Q: What is the target, and where does the binder sit on it?

A: It is release factor glutamine methyltransferase from Pseudomonadota. The site is mostly helical, with some strand and loop alongside.

Q: Here is the target: MTRPEQSVDPVQTQQFRQLIAQRKQGHPVAHLTGQRGFWTLDLQVTPATLIPRPDTELLVELTLSKLKSGMSIADLGTGSGAIALALASERQDVQVIATDISAQALITAKLNAFQNQLQQVSFIRGQWLAAFAARSLDLIVSNPPYIEDTDPHLGQGDLRFEPRTALASGADGLDDLRVIVSQAAQVLRPGGWLLTEHGYLQSAAVQALFASSGFIEISAHQDFGGRDRVVMAQLPL

And here is the starting nanobody: QVQLVESGGGLVQAGGSLRLSCAASGFTNGYYILYWYRQAPGKEREWVAAIIVVDGWTEYADSVKGRFTISRDNAKNTVYLQMNSLKPEDTAVYYCYVFRGREYWGQGTQVTVSA

This is the structural model for those sequences.
């Protein structure tokens, strides 16, 4: 670049200096750009939602392997809409419902649906499965909060700038997973599937939660780094 | 250049109504969320309502749902906050806000609800 001063607008220079200052404070790159790639989508992100993680794409892959035409499925705690929109982009023959207790998360997810031409996704404000009738869903998927409240990593790196309610889930990190697994056992149709992401040290505990709620065909799945990441199971017929 | 300018604040009796306006310029399309926030004296700034400008989808904080309505007029590049059934606890400086890689805040407009 040979003549930068001839092409530089004062507003662009101030914007660039502000981005550099925010990065020096440790603000996540996705917040500075306002975007994050996830699956095949480009998602707008805000401080009101979790920044989508690459490891969560395992949850999308596993869910797709269980989908059949005509299923009604729910993404619980949808955040920016990452999982729900990835699934809807691959399967237009499945009804996808995305829920979050955060109104700000839902409006972000709705914007992302509109921007990616996936407006067929339904958005419902609610706490986990409280608004769903018994035996009304074929599959439930969730990347819920699972970090322990006192985990020192919550004060480090990019996590400092994301909502605590999207990250932490009680003393052992399992408060939300307990609610989701218990409620899913009532809301799923016979033969329905539940898939959840969890922390890499939580696989055995999460499998036990599934078993004690009556799920069968319980399997644990690892991310590309070889760490336990997802538990998947089915209700009996 | 993004600019957000609020107007319409003032003094009103409890139970009354006001309409705030946010003139929003410098956006090339409507694919963004415009938020209203408010800040009462001695309190943290809190979210009130939001709208997706391109399609008009809205969300509200629980404390204002049913009393406040956010809307837009894209021909005028303006977003409105209609505030009905006002209470003294709605007294605050009201800000419009957009997040697109950085924060854009208006200067704020004072709303005072007398008992």
């Amino acid at each position: 670049m040979t003549r930068p001063e001839q092409s530089v607008d004062p507003v662009q220079t101030q914007q660039f200096r502000q981005l550099i200052a925010q990065r020096k404070q440790g603000h996540p790159v996705a917040h500075l750009t306002g975007q994050r790639g996830f699956w095949t989508l480009d998602l707008q992100v805000t401080p009101a939602t979790l920044i989508p993680r690459p490891d969560t794409e395992l949850l999308v892959e596993l869910t797709l392997s269980k989908l059949k035409s005509g299923m009604s499925i729910a993404d619980l705690g949808t955040g920016s809409g990452a999982i729900a929109l990835a699934l809807a982009s691959e399967r237009q023959d499945v009804q996808v419902i995305a829920t979050d207790i955060s109104a700000q998360a839902l409006i972000t997810a709705k914007l992302n649906a509109f921007q990616n031409q996936l407006q067929q996704v339904s958005f419902i404000r609610g706490q986990w499965l409280a608004a769903f009738a018994a035996r009304s869903l074929d599959l439930i998927v969730s990347n819920p909060p699972y970090i322990e409240d006192t985990d020192p990593h919550l004060g480090q790196g990019d996590l400092r700038f994301e909502p605590r309610t999207a990250l932490a889930s009680g003393a052992d990190g399992l408060d939300d997973l307990r609610v989701i697994v218990s409620q899913a056992a009532q809301v799923l149709r016979p033969g329905g599937w539940l898939l959840t992401e969890h922390g890499y040290l939580q696989s055995a505990a999460v499998q036990a939660l599934f078993a004690s709620s009556g799920f069968i065909e319980i399997s644990a799945h690892q991310d590309f780094g070889g760490r336990d990441r997802v538990v998947m199971a089915q209700l009996p017929l | 250049q993004v600019q957000l300018v609020e107007s319409g604040g003032g003094l009103v009796q409890a139970g009354g109504s006001l309409r705030l306006s946010c003139a929003a310029s410098g956006f090339t399309n409507g694919y963004y969320i415009l938020y209203w926030y408010r800040q009462a004296p001695g309190k943290e700034r809190e979210w009130v309502a939001a709208i997706i400008v391109v399609d008009g989808w809205t969300e509200y904080a629980d404390s204002v749902k049913g009393r406040f309505t956010i809307s837009r007029d894209n021909a005028k590049n303006t977003v409105y906050l209609q505030m009905n059934s006002l209470k003294p606890e709605d007294t605050a400086v009201y800000y419009c806000y957009v997040f697109r890689g950085r924060e854009y805040w208006g200067q704020g407009t004072q709303v005072t609800v007398s008992a």

How do they meet?

A: Binder I33 and I52 cover a hydrophobic patch at target I107 and L111, while binder Y31, V54 and D55 gather around target F114. CDR3 reaches target Q18, H31, T46 and P47. Numbering runs sequentially along each chain, without an antibody scheme. Every structure and binding outcome here is computed rather than measured.

Q: What does I33N, in the binder's CDR1, do?

A: Predicted affinity is far lower. Isoleucine rests against target I107 and L111, whereas the asparagine variant has no reliable placement. A polar amide probably suits this greasy patch poorly.

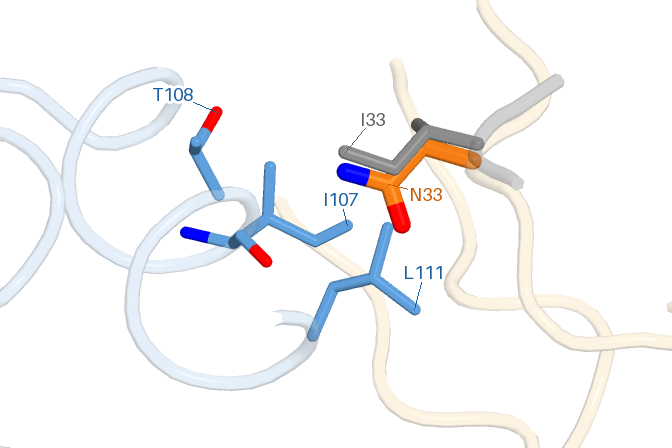
I33N beside target I107, T108 and L111, with the old side chain gray, the new one orange and target residues blue. Each close-up shows one of several predicted models, with close polar atoms joined by dashes; only those that persist from model to model count as bonds in the text.

Q: And G101Y, in CDR3?

A: It is predicted to bind more weakly. Glycine skims target L19, Q22 and the stretch from H31 to G34; tyrosine settles against T33. The loop may need glycine's small size or backbone freedom.

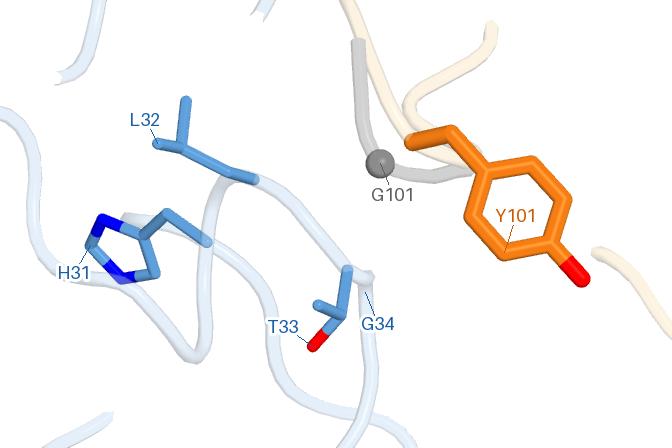
G101Y with target H31, L32, T33 and G34.

Q: What about I33L?

A: Predicted affinity is lower. Leucine keeps target I107 and L111 and adds T108, so the contacts do not explain the loss. With asparagine also disfavored, isoleucine's shape may matter along with its hydrophobicity.

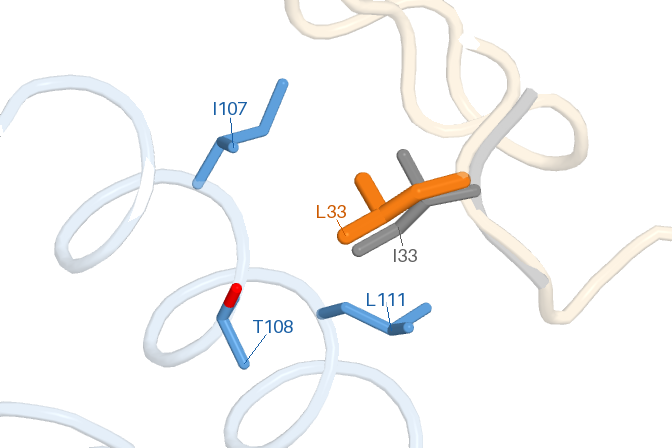
I33L with target I107, T108 and L111.

Q: How does Y32F+F99M, spanning CDR1 and CDR3, fare?

A: The pair is predicted to be harmful. Either ring at binder position 32 only grazes target L111. F99 lies against target H31, T46 and P47, while methionine makes just glancing contacts, and binder Y31 loses its backbone hydrogen bond to target Q44. Losing the F99 ring is a plausible cause, though neither change is isolated.

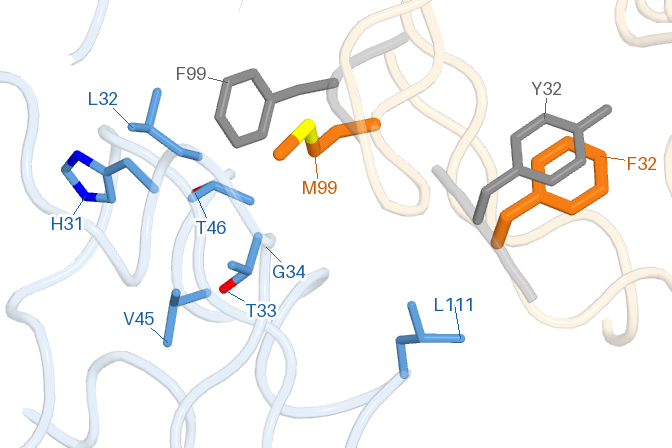
Y32F+F99M with target H31 to G34, V45, T46 and L111.

Q: What happens with I52Y+R102L, in CDR2 and CDR3?

A: Predicted affinity is much lower. Beforehand, I52 contacts target I107, K110 and L111, and R102 hydrogen-bonds to target Q18; afterward, the binder cannot be placed with confidence. Tyrosine may crowd the helix, and leucine's side chain cannot hydrogen-bond, so either could contribute.

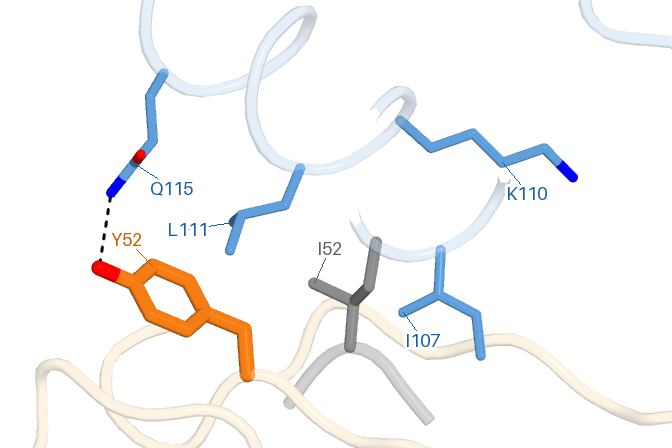
I52Y with target I107, K110, L111 and Q115.

Q: And I52F+E59Y, both in CDR2?

A: This variant is predicted to bind far more weakly. It replaces I52 again, along with a glutamate lying against target A103 and I107, and no dependable complex emerges. The rings may be too bulky for this helix face.

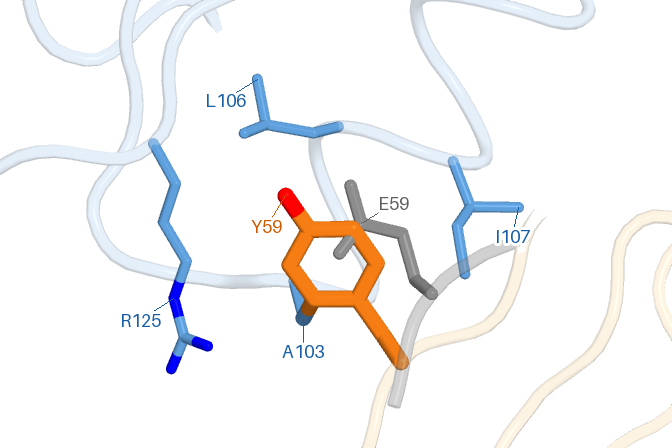
E59Y with target A103, L106, I107 and R125.

Q: What of Y31P+Y32R, in CDR1?

A: It is predicted to be very harmful. Y31 ordinarily contacts target L111, F114 and Q115 and makes a backbone hydrogen bond with Q44, while Y32 is peripheral. The variant's position is uncertain. Proline removes both the ring and the backbone NH, which could disrupt the loop, but arginine may share the blame.

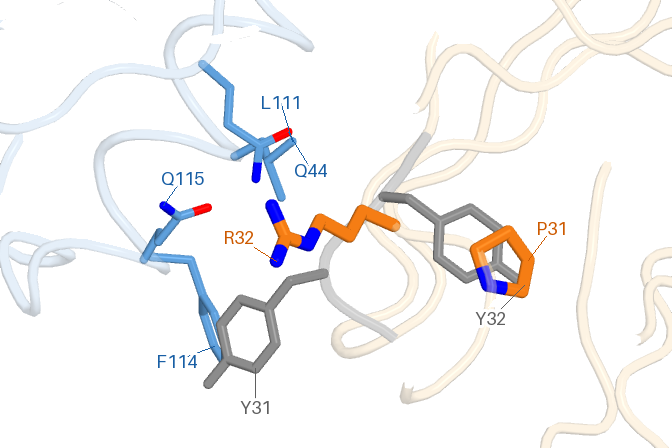
Y31P+Y32R laid onto the earlier design's pose, with target Q44, L111, F114 and Q115.

Q: How about N29D+W57D, in CDR1 and CDR2?

A: Predicted affinity is higher, making this the best design so far, and both changes carry forward. W57 leans on target I107 and K110; aspartate instead forms a salt bridge with K110, and binder E59 gains one too. Binder position 29 has no lasting contact either way. Pairing acids with the lysine is the likelier explanation, although the changes are not separated.

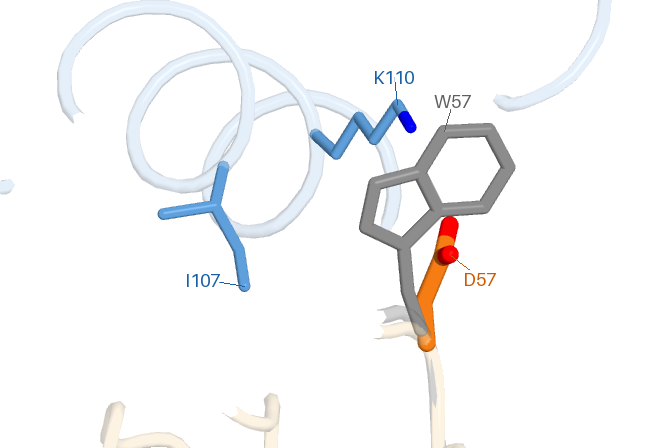
W57D with target I107 and K110.

Q: From there, what does D55G+D57L do in CDR2?

A: It is predicted to bind more weakly. Leucine still touches target K110 but cannot form the salt bridge, and glycine gives up most of D55's contact with target F114. Either loss could matter.

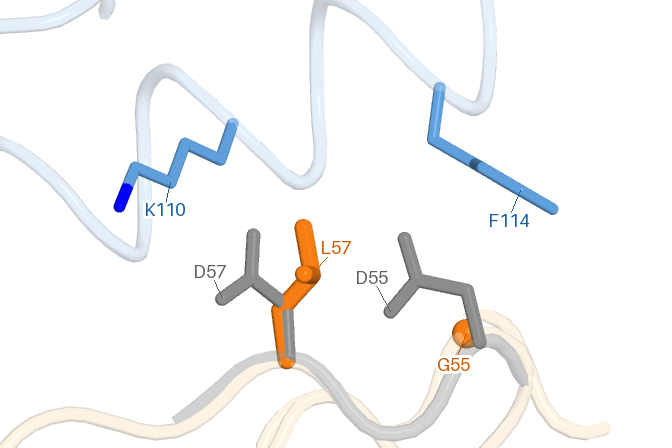
D55G+D57L with target K110 and F114.

Q: And Y104K, in the binder's CDR3?

A: It is predicted to be harmless, with about the same affinity, and is not kept. Neither side chain holds a steady contact with the target, which may explain the tolerance.

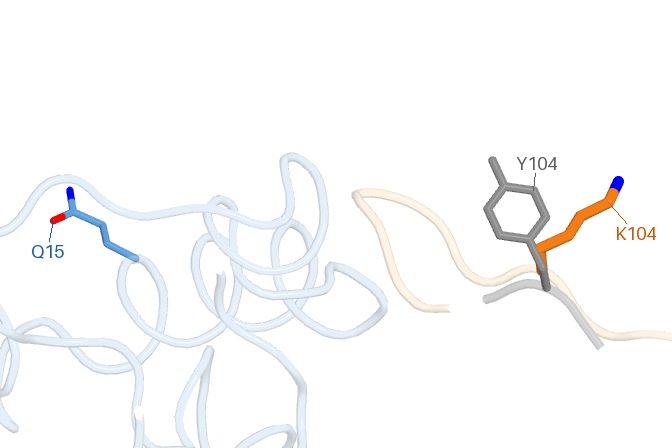
Y104K with target Q15.

Q: What comes of I52N+D55G, in CDR2?

A: Predicted affinity is far lower. The step removes the isoleucine covering target I107 and L111 and the side chain meeting F114, leaving no trustworthy bound arrangement. D55G also appears in a milder loss, which casts suspicion on burying the polar asparagine, without proving it responsible.

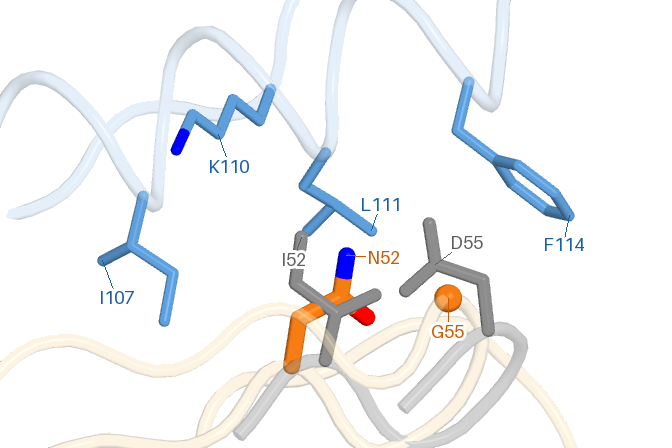
I52N+D55G with target I107, K110, L111 and F114.

Q: What about R102Y, in CDR3?

A: It is predicted to bind more tightly and joins the best design so far. Like arginine, tyrosine hydrogen-bonds to target Q18, but it also lies against Q15 and Q18. This lone change earns the credit, probably because the ring adds contact surface while preserving a polar link.

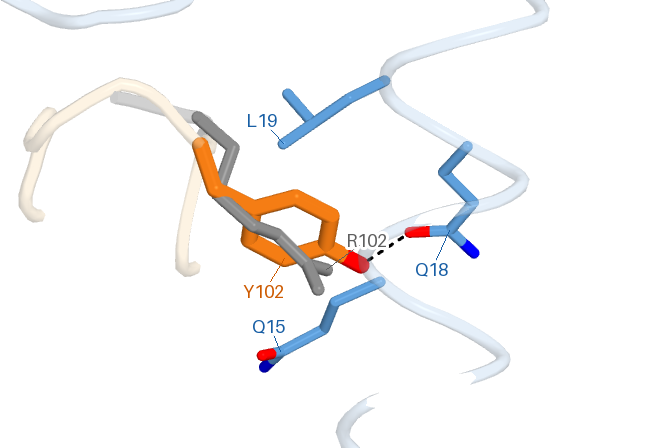
R102Y with target Q15, Q18 and L19.

Q: And Y35W+Y104R, in CDR1 and CDR3?

A: The step is predicted to be helpful, and both changes are kept. Y35 only brushes target T46, Q104 and T108, whereas tryptophan sits against Q104 and I107. Binder I33 gains contact with target T108, and binder Q1 hydrogen-bonds to target Q15. Binder position 104 scarcely reaches Q15 before or after, so the larger ring filling a gap is the likelier cause, though it is not isolated.

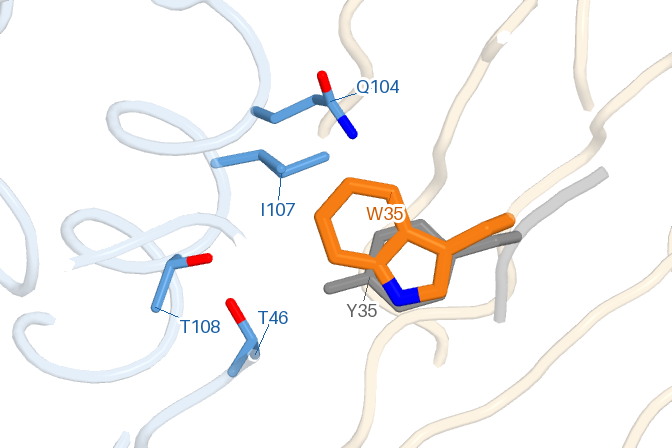
Y35W with target T46, Q104, I107 and T108.

Q: How does I51M+I52M, in CDR2, compare?

A: Predicted affinity is lower. Binder position 51 still grazes target I107, and 52 still meets I107, K110 and L111, so the contacts offer no explanation. Flexible methionines may cost more to hold in place.

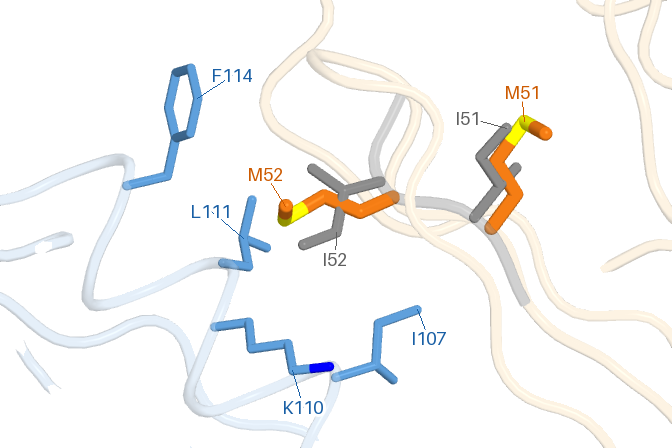
I51M+I52M with target I107, K110, L111 and F114.

Q: What about W35R+Y97I, in CDR1 and CDR3?

A: It is predicted to bind much more weakly. Arginine trades tryptophan's close fit with target Q104 and I107 for faint contacts, and binder I33 loses target T108. Binder position 97 loses its slight touch on target P47. A charge replacing a broad ring beside the hydrophobic patch may be the main cost.

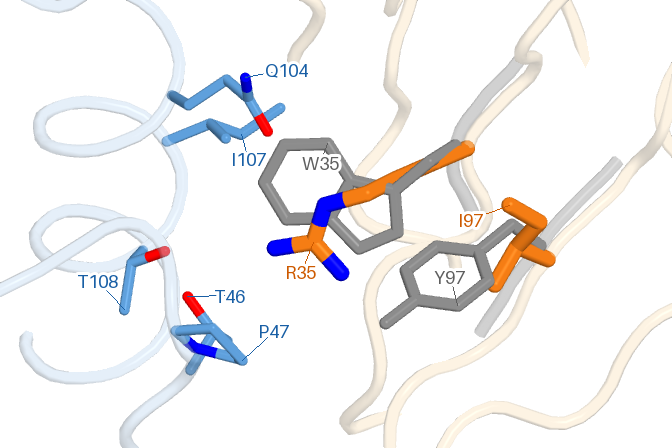
W35R+Y97I with target T46, P47, Q104, I107 and T108.

Q: And D55L+F99R, in CDR2 and CDR3?

A: The pair is predicted to be harmful. Leucine retains contact with target F114. Arginine hydrogen-bonds to the backbone of target H31 and lies against H31 and G34, but abandons phenylalanine's contacts with V45, T46 and P47. Binder Q1 also loses its bond to target Q15. The new hydrogen bond seems not to repay these losses, although leucine may contribute.

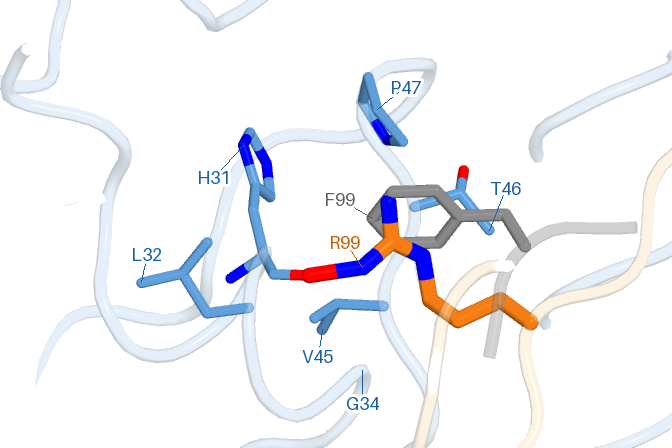
F99R with target H31, L32, G34, V45, T46 and P47.

Q: What does W35Y+Y102R do?

A: Predicted affinity is far lower. Both positions return to their starting residues. Binder position 35 loses its close contact with target Q104 and I107. Y102, by now resting on target Q15 and L19, gives way to arginine's hydrogen bond with Q18, and binder Q1 loses its bond to Q15. R104 remains, which supports the value of W35 and Y102 together.

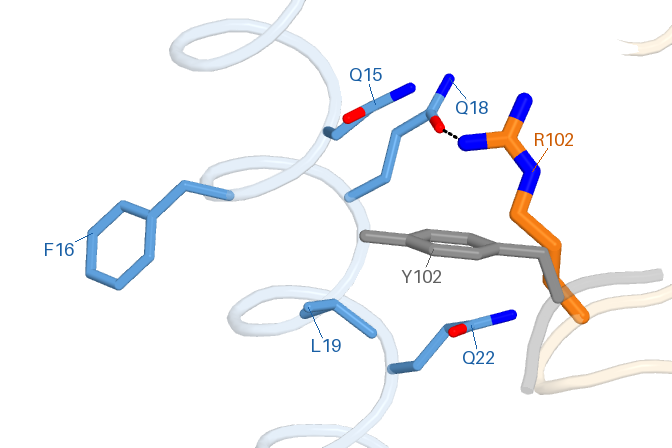
Y102R with target Q15, F16, Q18, L19 and Q22.

Q: Which design is best overall?

A: The one carrying N29D+Y35W+W57D+R102Y+Y104R. Its predicted affinity is far higher than the starting design's, and its interface is modelled with confidence. Its sequence is: QVQLVESGGGLVQAGGSLRLSCAASGFTDGYYILWWYRQAPGKEREWVAAIIVVDGDTEYADSVKGRFTISRDNAKNTVYLQMNSLKPEDTAVYYCYVFRGYERWGQGTQVTVSA

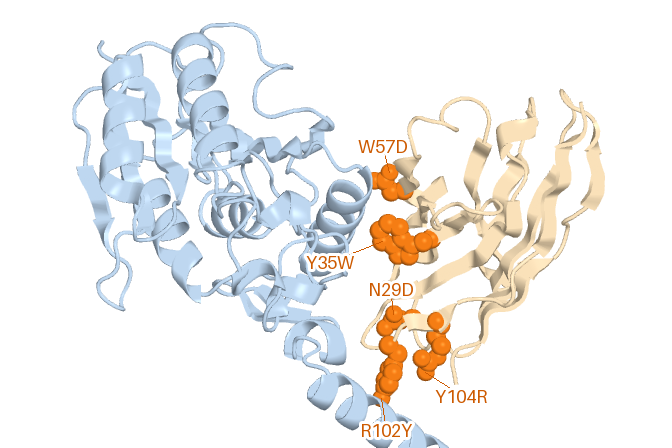
The final complex, with the target pale blue, the binder pale orange and side chains that differ from the start as orange spheres.

Q: So what does this target want from a binder?

A: The predictions favor a closely fitted hydrophobic center, with binder I33 and I52 over target I107 and L111, and W35 against target Q104 and I107. Around it they favor acids at binder positions 57 and 59, facing target K110, and aromatic rings: binder Y31 by target F114, F99 by target H31 and V45 to P47, and Y102 by target Q15 and L19. Framework Y37, W47 and D62 also contact the target, though no step tests them.

The predictions disfavor replacing either central isoleucine, even conservatively, or putting a bulky ring in place of binder G101. Variants that drop the interface rings or the D57 salt bridge also fare worse, though that evidence, like the evidence for I52, comes from paired changes.